User: The target is a cupin type-2 domain-containing protein from Micrococcales: MHQTHIDEVEGTRFGAPYTREIKHLHTPWGTGAEHLWMGMSVVPVGSESNPHIHEAQEESFFVHEGVGEVVVDDVAVPVRPGSLVVIAAGELHQLRNTGDVDLRVLCSVAPPFSADQFEDVHDPNG

The starting antibody Fv is: VH: EVQLVESGGGLVQPGGSLRLSCAASGFPINEKVISWVRQAPGKGLEWVSLIHLRGVTKYADSVKGRFIISRDNSKNTLYLQMNSLRAEDTAVYYCARDYDQRGFDVWGQGTTVTVSS VL: DIQLTQSPSFLSASVGDRVTITCRASQGVDRKLAWYQQKPGKAPKLLIYGASKLQSGVPSRFSGSGSGTEFKLTISSLQPEDFATYYCQQNINLFILTFGQGTRLEIK

Backbone model:
Amino acid sequence: MHQTHIDEVEGTRFGAPYTREIKHLHTPWGTGAEHLWMGMSVVPVGSESNPHIHEAQEESFFVHEGVGEVVVDDVAVPVRPGSLVVIAAGELHQLRNTGDVDLRVLCSVAPPFSADQFEDVHDPNG
Amino acid sequence: EVQLVESGGGLVQPGGSLRLSCAASGFPINEKVISWVRQAPGKGLEWVSLIHLRGVTKYADSVKGRFIISRDNSKNTLYLQMNSLRAEDTAVYYCARDYDQRGFDVWGQGTTVTVSS
Amino acid sequence: DIQLTQSPSFLSASVGDRVTITCRASQGVDRKLAWYQQKPGKAPKLLIYGASKLQSGVPSRFSGSGSGTEFKLTISSLQPEDFATYYCQQNINLFILTFGQGTRLEIK
């Protein structure tokens, strides 16, 4: 059994113009995840993720705090706390903060990212 | 063996149209992001267009509204329909496969388009 | 669009030299930068991805470094087959991809 809290988790930080933090909650390299990757994406006011694709993974965004939009294949979906957006493998997606507080999104990914796949797609801040 | 083979280049007059093909083998063309990249004589590489796994397309501003990228998954073939051609469209046109957003790991040999009177 | 500017545009060097080519981005691209080699009449060949990761089959004398807005490609000991044009390319934004203008490397 593993347990933690998002306030206790160190994340991967990304640079401008796609400034955000991705907190690694459950991963193959950290907690021995076999079937599911989980993280918290923290997107500051006025920021967004880079538009990208996961070729082999389904991803879900569950909004914990803040408001924004998720752009999937040129369709913008407004989100607020409690919103769920599921992104199929191969869908081009981008998460945007349109609110006035941090946008905090619980991300679930299956099958889980390897460390190399995570770095290749998300390209952590050097 | 992963390969991309371009065809359909040729000489065309300004204002004319041409359709390029890129036949893929060794992988399904709808499983990767595929781009057209061009190179004018003696010049550098210029990205032209892409189509991603689920069929959404993006274009460089220089070709937007004139070029249409598409694919036929049953033929495993990518296309570039080039309309309203201009002299500055003269180039070698490559198709290129992006692997997991690392960059273009597989390129075709290129096909030459010459726009001249 | 993200503009990539390479320096120098042209470099003359001898076999055995250590050479460095710089790529500067007009905005941050984190580590989402690739390097290509192109010989005359041939398609480009991927050398480096993720700023510093060596593509399979590429000799270890090639290396990449940098993040954010400044990147370098280094060839530690230049070989005769390394005379080519080199390009950087950003792929942080899948809406619009861009290349540097190129660096031509010639034998002295």

Where do they meet?

Expert: Mostly at target loops. Numbering each chain sequentially, VH faces the target's Ile53, Leu92 and acidic Glu55, Asp73, Asp74 and Glu91. VL covers Tyr18, Asn50 and Pro51, and both chains reach the acidic stretch around Asp120. All structures and binding effects here are computed estimates, untested by experiment.

User: How would a candidate fare with tyrosine in place of VH Asp100, alanine in place of VL Lys32 and leucine in place of VL Phe95?

Expert: Likely far worse than the start, our reference. In the reference, Asp100 makes a backbone hydrogen bond with target Glu55, Lys32 bonds to Asp120's backbone, and Phe95 rests on Pro51 and Leu92. The candidate has no reliable pose, and no substitution can be singled out.

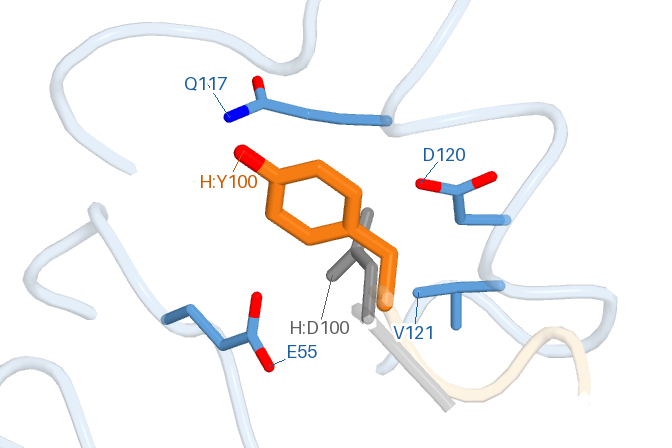
Tyrosine (new, orange) in place of VH Asp100 (old, gray), with target Glu55 and Asp120 (blue). The close-ups each come from a single predicted structure, whose polar contacts are dashed; the text follows the consensus of the predictions, so the two can differ.

User: Could lysine in place of VH Arg54 boost binding?

Expert: Yes, it likely does, and this becomes the reference. Arginine touches target Gly90 and forms a salt bridge with Glu91; lysine simply lies against Glu91. VH His52 gains packing on target Asp73, so the slimmer side chain may let the loop settle.

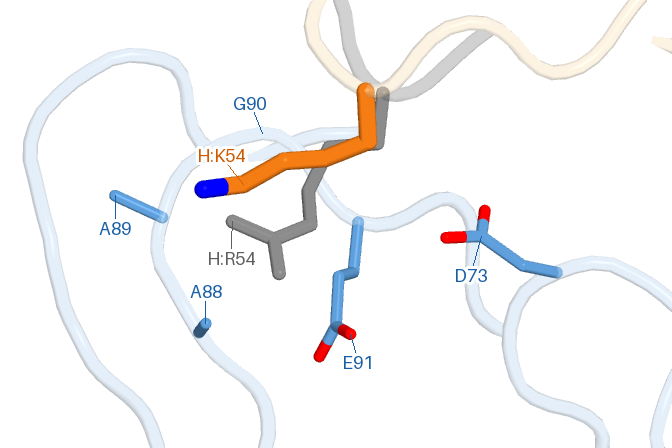
Lysine in place of VH Arg54, with target Gly90 and Glu91.

User: Would asparagine in place of VL Arg31 change binding?

Expert: Essentially no change is predicted, so the reference stays. Arginine only grazes target Asp123 and Asn125. Asparagine's shorter amide bonds to Glu119's backbone and touches Asp120, without evident benefit.

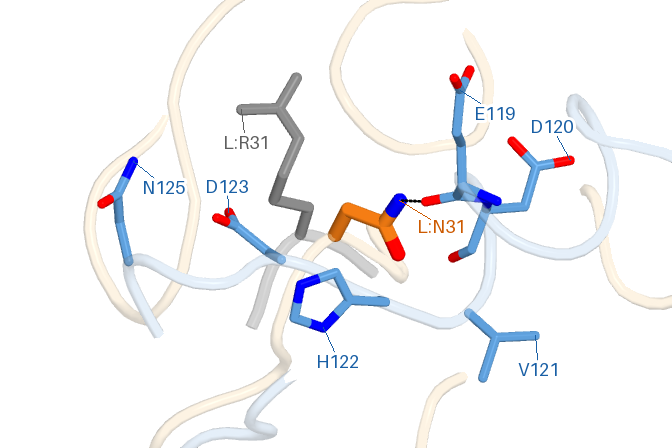
Asparagine in place of VL Arg31, with target Glu119, Asp120 and Asp123.

User: How would valine in place of VH Leu53, leucine in place of VH Asp100 and tyrosine in place of VL Arg31 fare?

Expert: Likely far worse. Leu53 normally meets target Gly90, Asp100 bonds to Glu55, and Arg31 skims Asp123. No dependable pose emerges to show which change matters.

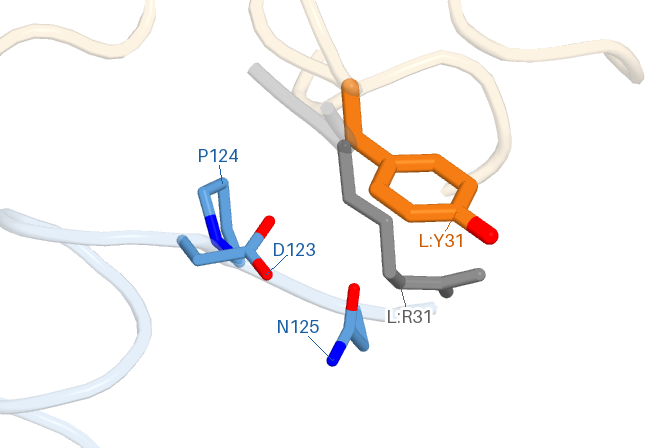
Tyrosine in place of VL Arg31, with target Asp123, Pro124 and Asn125.

User: Could leucine in place of VL Ile92 strengthen binding?

Expert: No, predicted binding falls sharply. Isoleucine fits against target Tyr18 and Asn50, with a backbone hydrogen bond to Asn50. Leucine is similarly hydrophobic yet gives no convincing pose, suggesting that isoleucine's shape, branched near the backbone, matters.

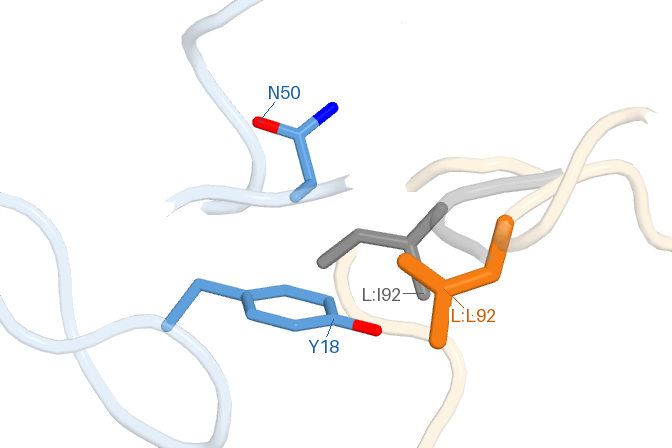
Leucine in place of VL Ile92, with target Tyr18 and Asn50.

User: Would isoleucine in place of VH Val56, phenylalanine in place of VH Gln101 and serine in place of VL Ile92 make a difference?

Expert: Yes, binding is predicted to be much weaker. Val56 touches target Asp73, while Gln101 lies on His52 and Ile53 and bonds to Ile53's backbone. Phenylalanine lacks glutamine's amide and serine lacks Ile92's bulk, but with the pose uncertain, these are only possible causes.

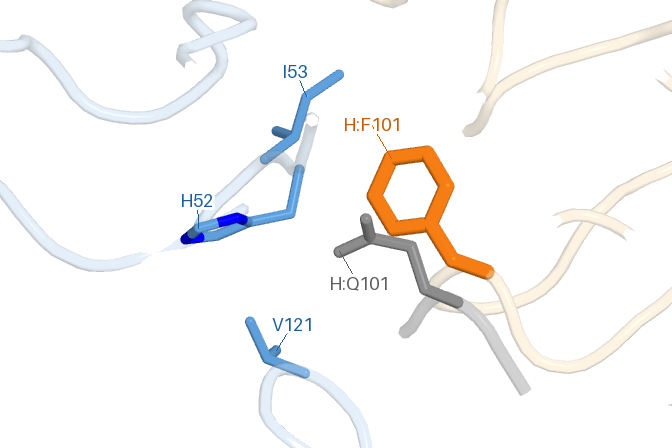
Phenylalanine in place of VH Gln101, with target His52, Ile53 and Val121.

User: How would leucine in place of VH Arg102 compare?

Expert: Likely worse. Neither residue holds a steady target contact here, though VH His52 loses its packing on Asp73. Positive charge near the acidic target may help, but the contacts leave this unexplained.

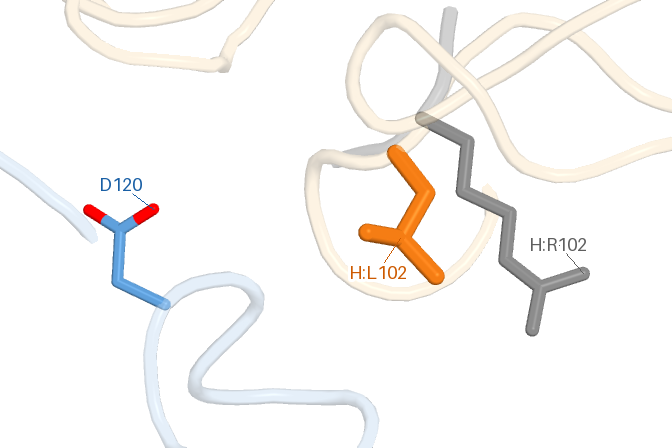
Leucine in place of VH Arg102, with target Asp120.

User: Could serines in place of VH Leu53 and Asp100, with aspartate in place of VH Val56, improve binding?

Expert: No, they likely reduce it greatly. The original residues meet target Gly90, Glu55 and Asp73, respectively. A new carboxylate beside Asp73 could be repelled, but no trustworthy pose emerges and the effects are inseparable.

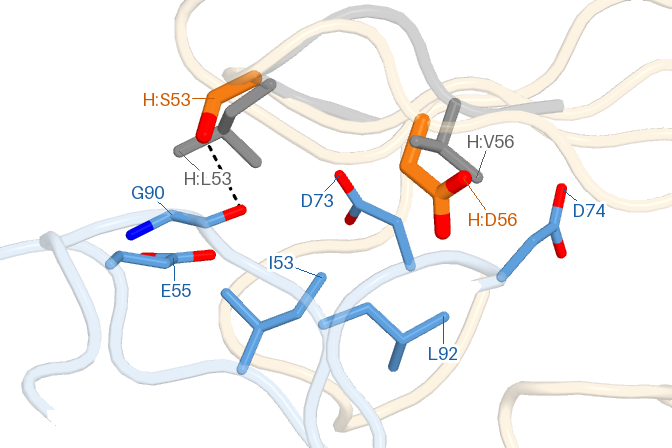
Aspartate in place of VH Val56 and serine in place of VH Leu53, with target Asp73, Asp74 and Gly90.

User: Would phenylalanine in place of VH His52 alter binding?

Expert: Yes, stronger binding is predicted, making this the reference. Histidine sits on target Ile53 and Leu92 and hydrogen-bonds to Asp73. Phenylalanine gives up Asp73 but keeps the hydrophobic pair, which probably suits a nonpolar ring better.

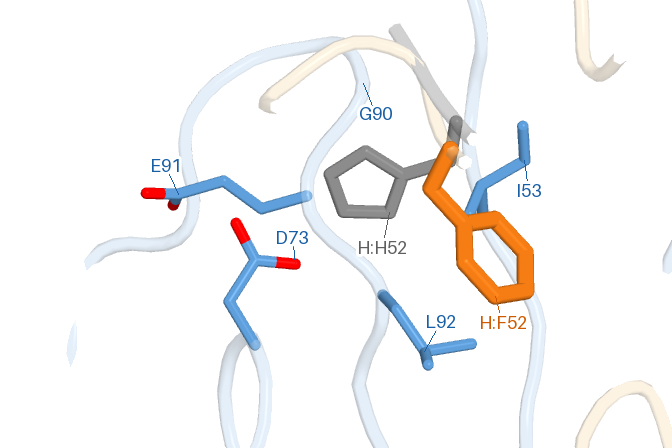
Phenylalanine in place of VH His52, with target Ile53, Asp73 and Leu92.

User: How would threonine in place of VL Gly28 fare?

Expert: Likely worse. Glycine brushes target Ala16 and Pro17, whereas threonine presses on Gly15 and Ala16. Some contacts form elsewhere, but VH Gln101 loses packing on target Ile53 and VL Lys53 its salt bridge to Asp120. The added bulk may nudge the binder aside.

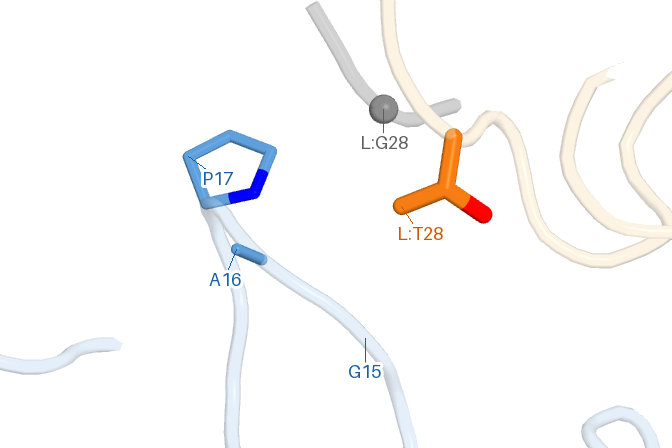
Threonine in place of VL Gly28, with target Gly15, Ala16 and Pro17.

User: Could threonine in place of VH Glu31, glutamate in place of VH Asp98 and lysine in place of VL Arg31 boost binding?

Expert: No, binding likely stays level, and the reference stands. Both VH positions remain at the fringe of target Glu55. Lysine preserves the salt bridge Arg31 now makes with target Asp123, though it loses Pro124 and Asn125.

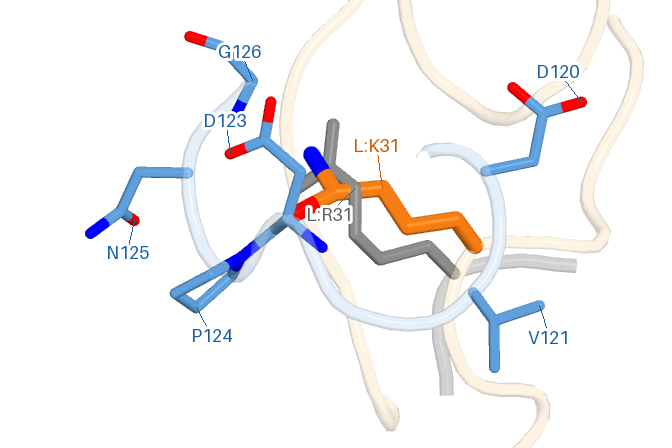
Lysine in place of VL Arg31, with target Asp123, Pro124 and Asn125.

User: Would arginine in place of VH Asp100 affect binding?

Expert: Hardly, by prediction, so aspartate stays. Arginine keeps the backbone bond to target Glu55, removes a like-charge pairing and forms a salt bridge with Asp120. However, VL Lys53 loses its own bridge to Asp120, perhaps cancelling the gain.

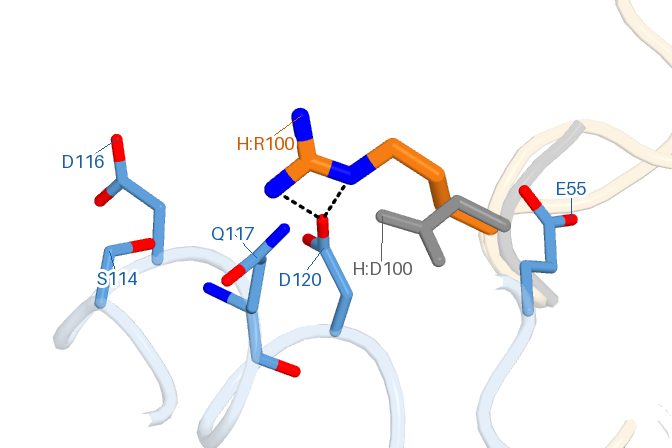
Arginine in place of VH Asp100, with target Glu55 and Asp120.

User: How would isoleucine in place of VH Val33, asparagine in place of VL Arg31 and valine in place of VL Leu94 compare?

Expert: Likely better, and all are carried into the reference. Isoleucine packs against target Ile53, which Val33 scarcely reaches. Asparagine trades the Asp123 region for Glu119 and Asp120. Val94 leaves target Leu92, stays on Pro51 and His52, and adds a backbone-to-backbone bond with Pro51. A closer fit may outweigh the salt bridges lost at Asp120, though no single substitution can take the credit.

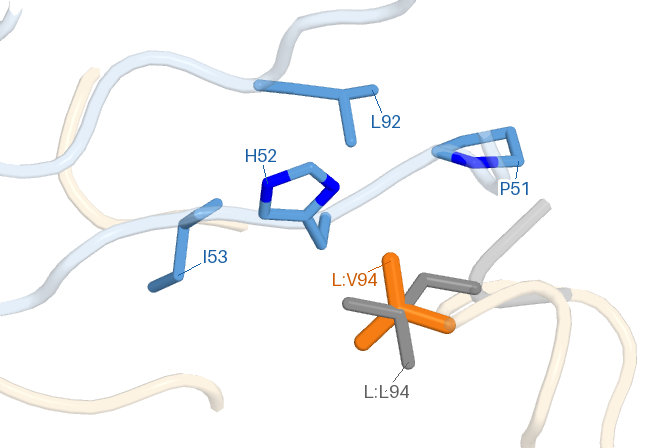
Valine in place of VL Leu94, with target Pro51, His52 and Leu92.

User: Could threonine in place of VL Ser52, serine in place of VL Ile92 and leucine in place of VL Val94 enhance binding?

Expert: No, they likely reduce it. Threonine retains the hydrogen bond to target Asp120. Ser92 keeps its backbone bond but loses the packing on Tyr18 and Asn50, and Leu94 lacks the backbone bond with Pro51. Either loss could contribute.

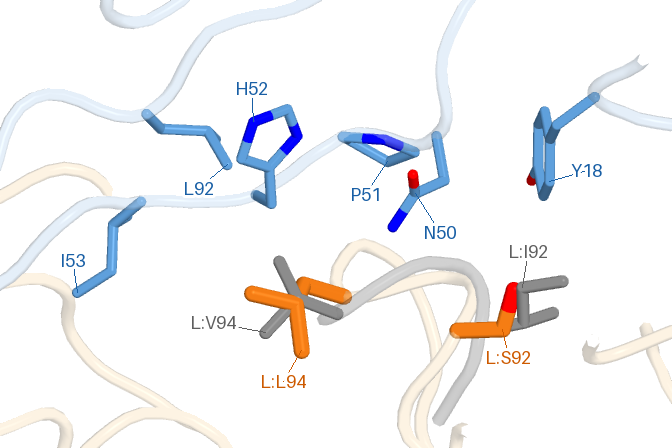
Leucine in place of VL Val94 and serine in place of VL Ile92, with target Tyr18, Asn50 and Pro51.

User: Would tyrosine in place of VH Asp100, proline in place of VL Asn31 and threonine in place of VL Val94 change binding?

Expert: Yes, far weaker binding is expected. The pose shifts, and tyrosine touches target Glu55 without the backbone bond. Proline, unable to donate hydrogen bonds, meets Pro124 instead of Glu119 and Asp120. Threonine bonds to Pro51's backbone but loses valine's packing. Their separate effects are unknown.

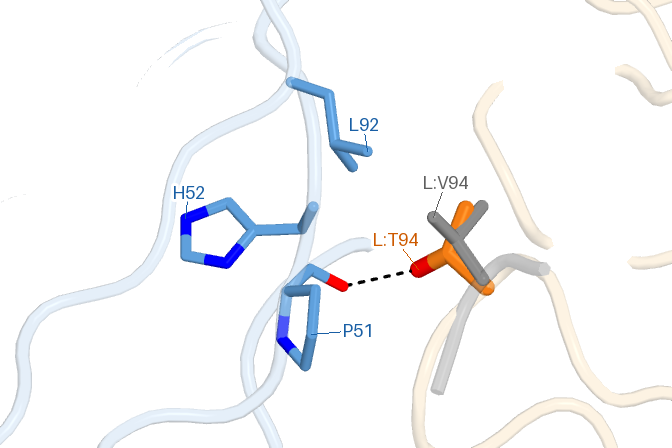
Threonine in place of VL Val94, with target Pro51 and His52.

User: Which design is best overall?

Expert: The one with VH Ile33, Phe52 and Lys54 and VL Asn31 and Val94, predicted to bind far better than the start, with a confidently modeled interface: VH: EVQLVESGGGLVQPGGSLRLSCAASGFPINEKIISWVRQAPGKGLEWVSLIFLKGVTKYADSVKGRFIISRDNSKNTLYLQMNSLRAEDTAVYYCARDYDQRGFDVWGQGTTVTVSS VL: DIQLTQSPSFLSASVGDRVTITCRASQGVDNKLAWYQQKPGKAPKLLIYGASKLQSGVPSRFSGSGSGTEFKLTISSLQPEDFATYYCQQNINVFILTFGQGTRLEIK

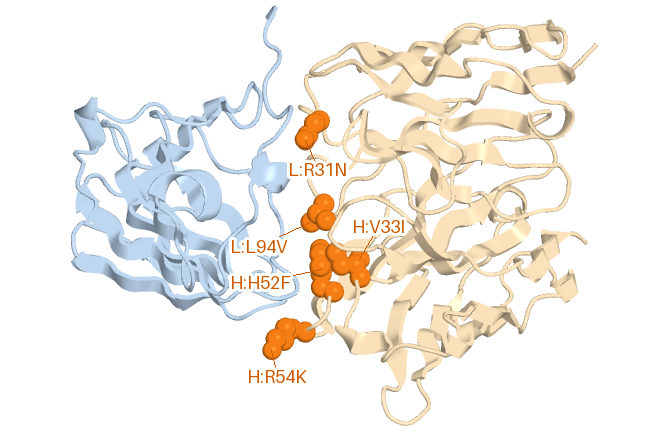
The final complex, target pale blue and binder pale orange, with side chains that differ from the start as orange spheres.

User: What does this target want from a binder?

Expert: The predictions favor a close nonpolar fit: VH Phe52 and Ile33 on target Ile53, VL Val94 and Phe95 around Pro51, and VL Ile92 on Tyr18 and Asn50. The individual evidence is clearest for Phe52 and Ile92.

Polar residues complete the modeled interface. VH Gln101 and VL Asn31 bond to the target's backbone, and lysines at VH 32, VH 58 and VL 53 pair with Glu55, Asp74 and Glu119. Lysine is preferred over arginine at VH 54, while VH 100 accepts aspartate or arginine, both keeping the backbone bond to Glu55.

The predictions argue against replacing VL Ile92, even with leucine, enlarging VL Gly28 to threonine, or putting leucine at VH 102. Uncharged residues at VH 100 also look risky, though they appear only in combinations. An added salt bridge does not by itself ensure better predicted binding.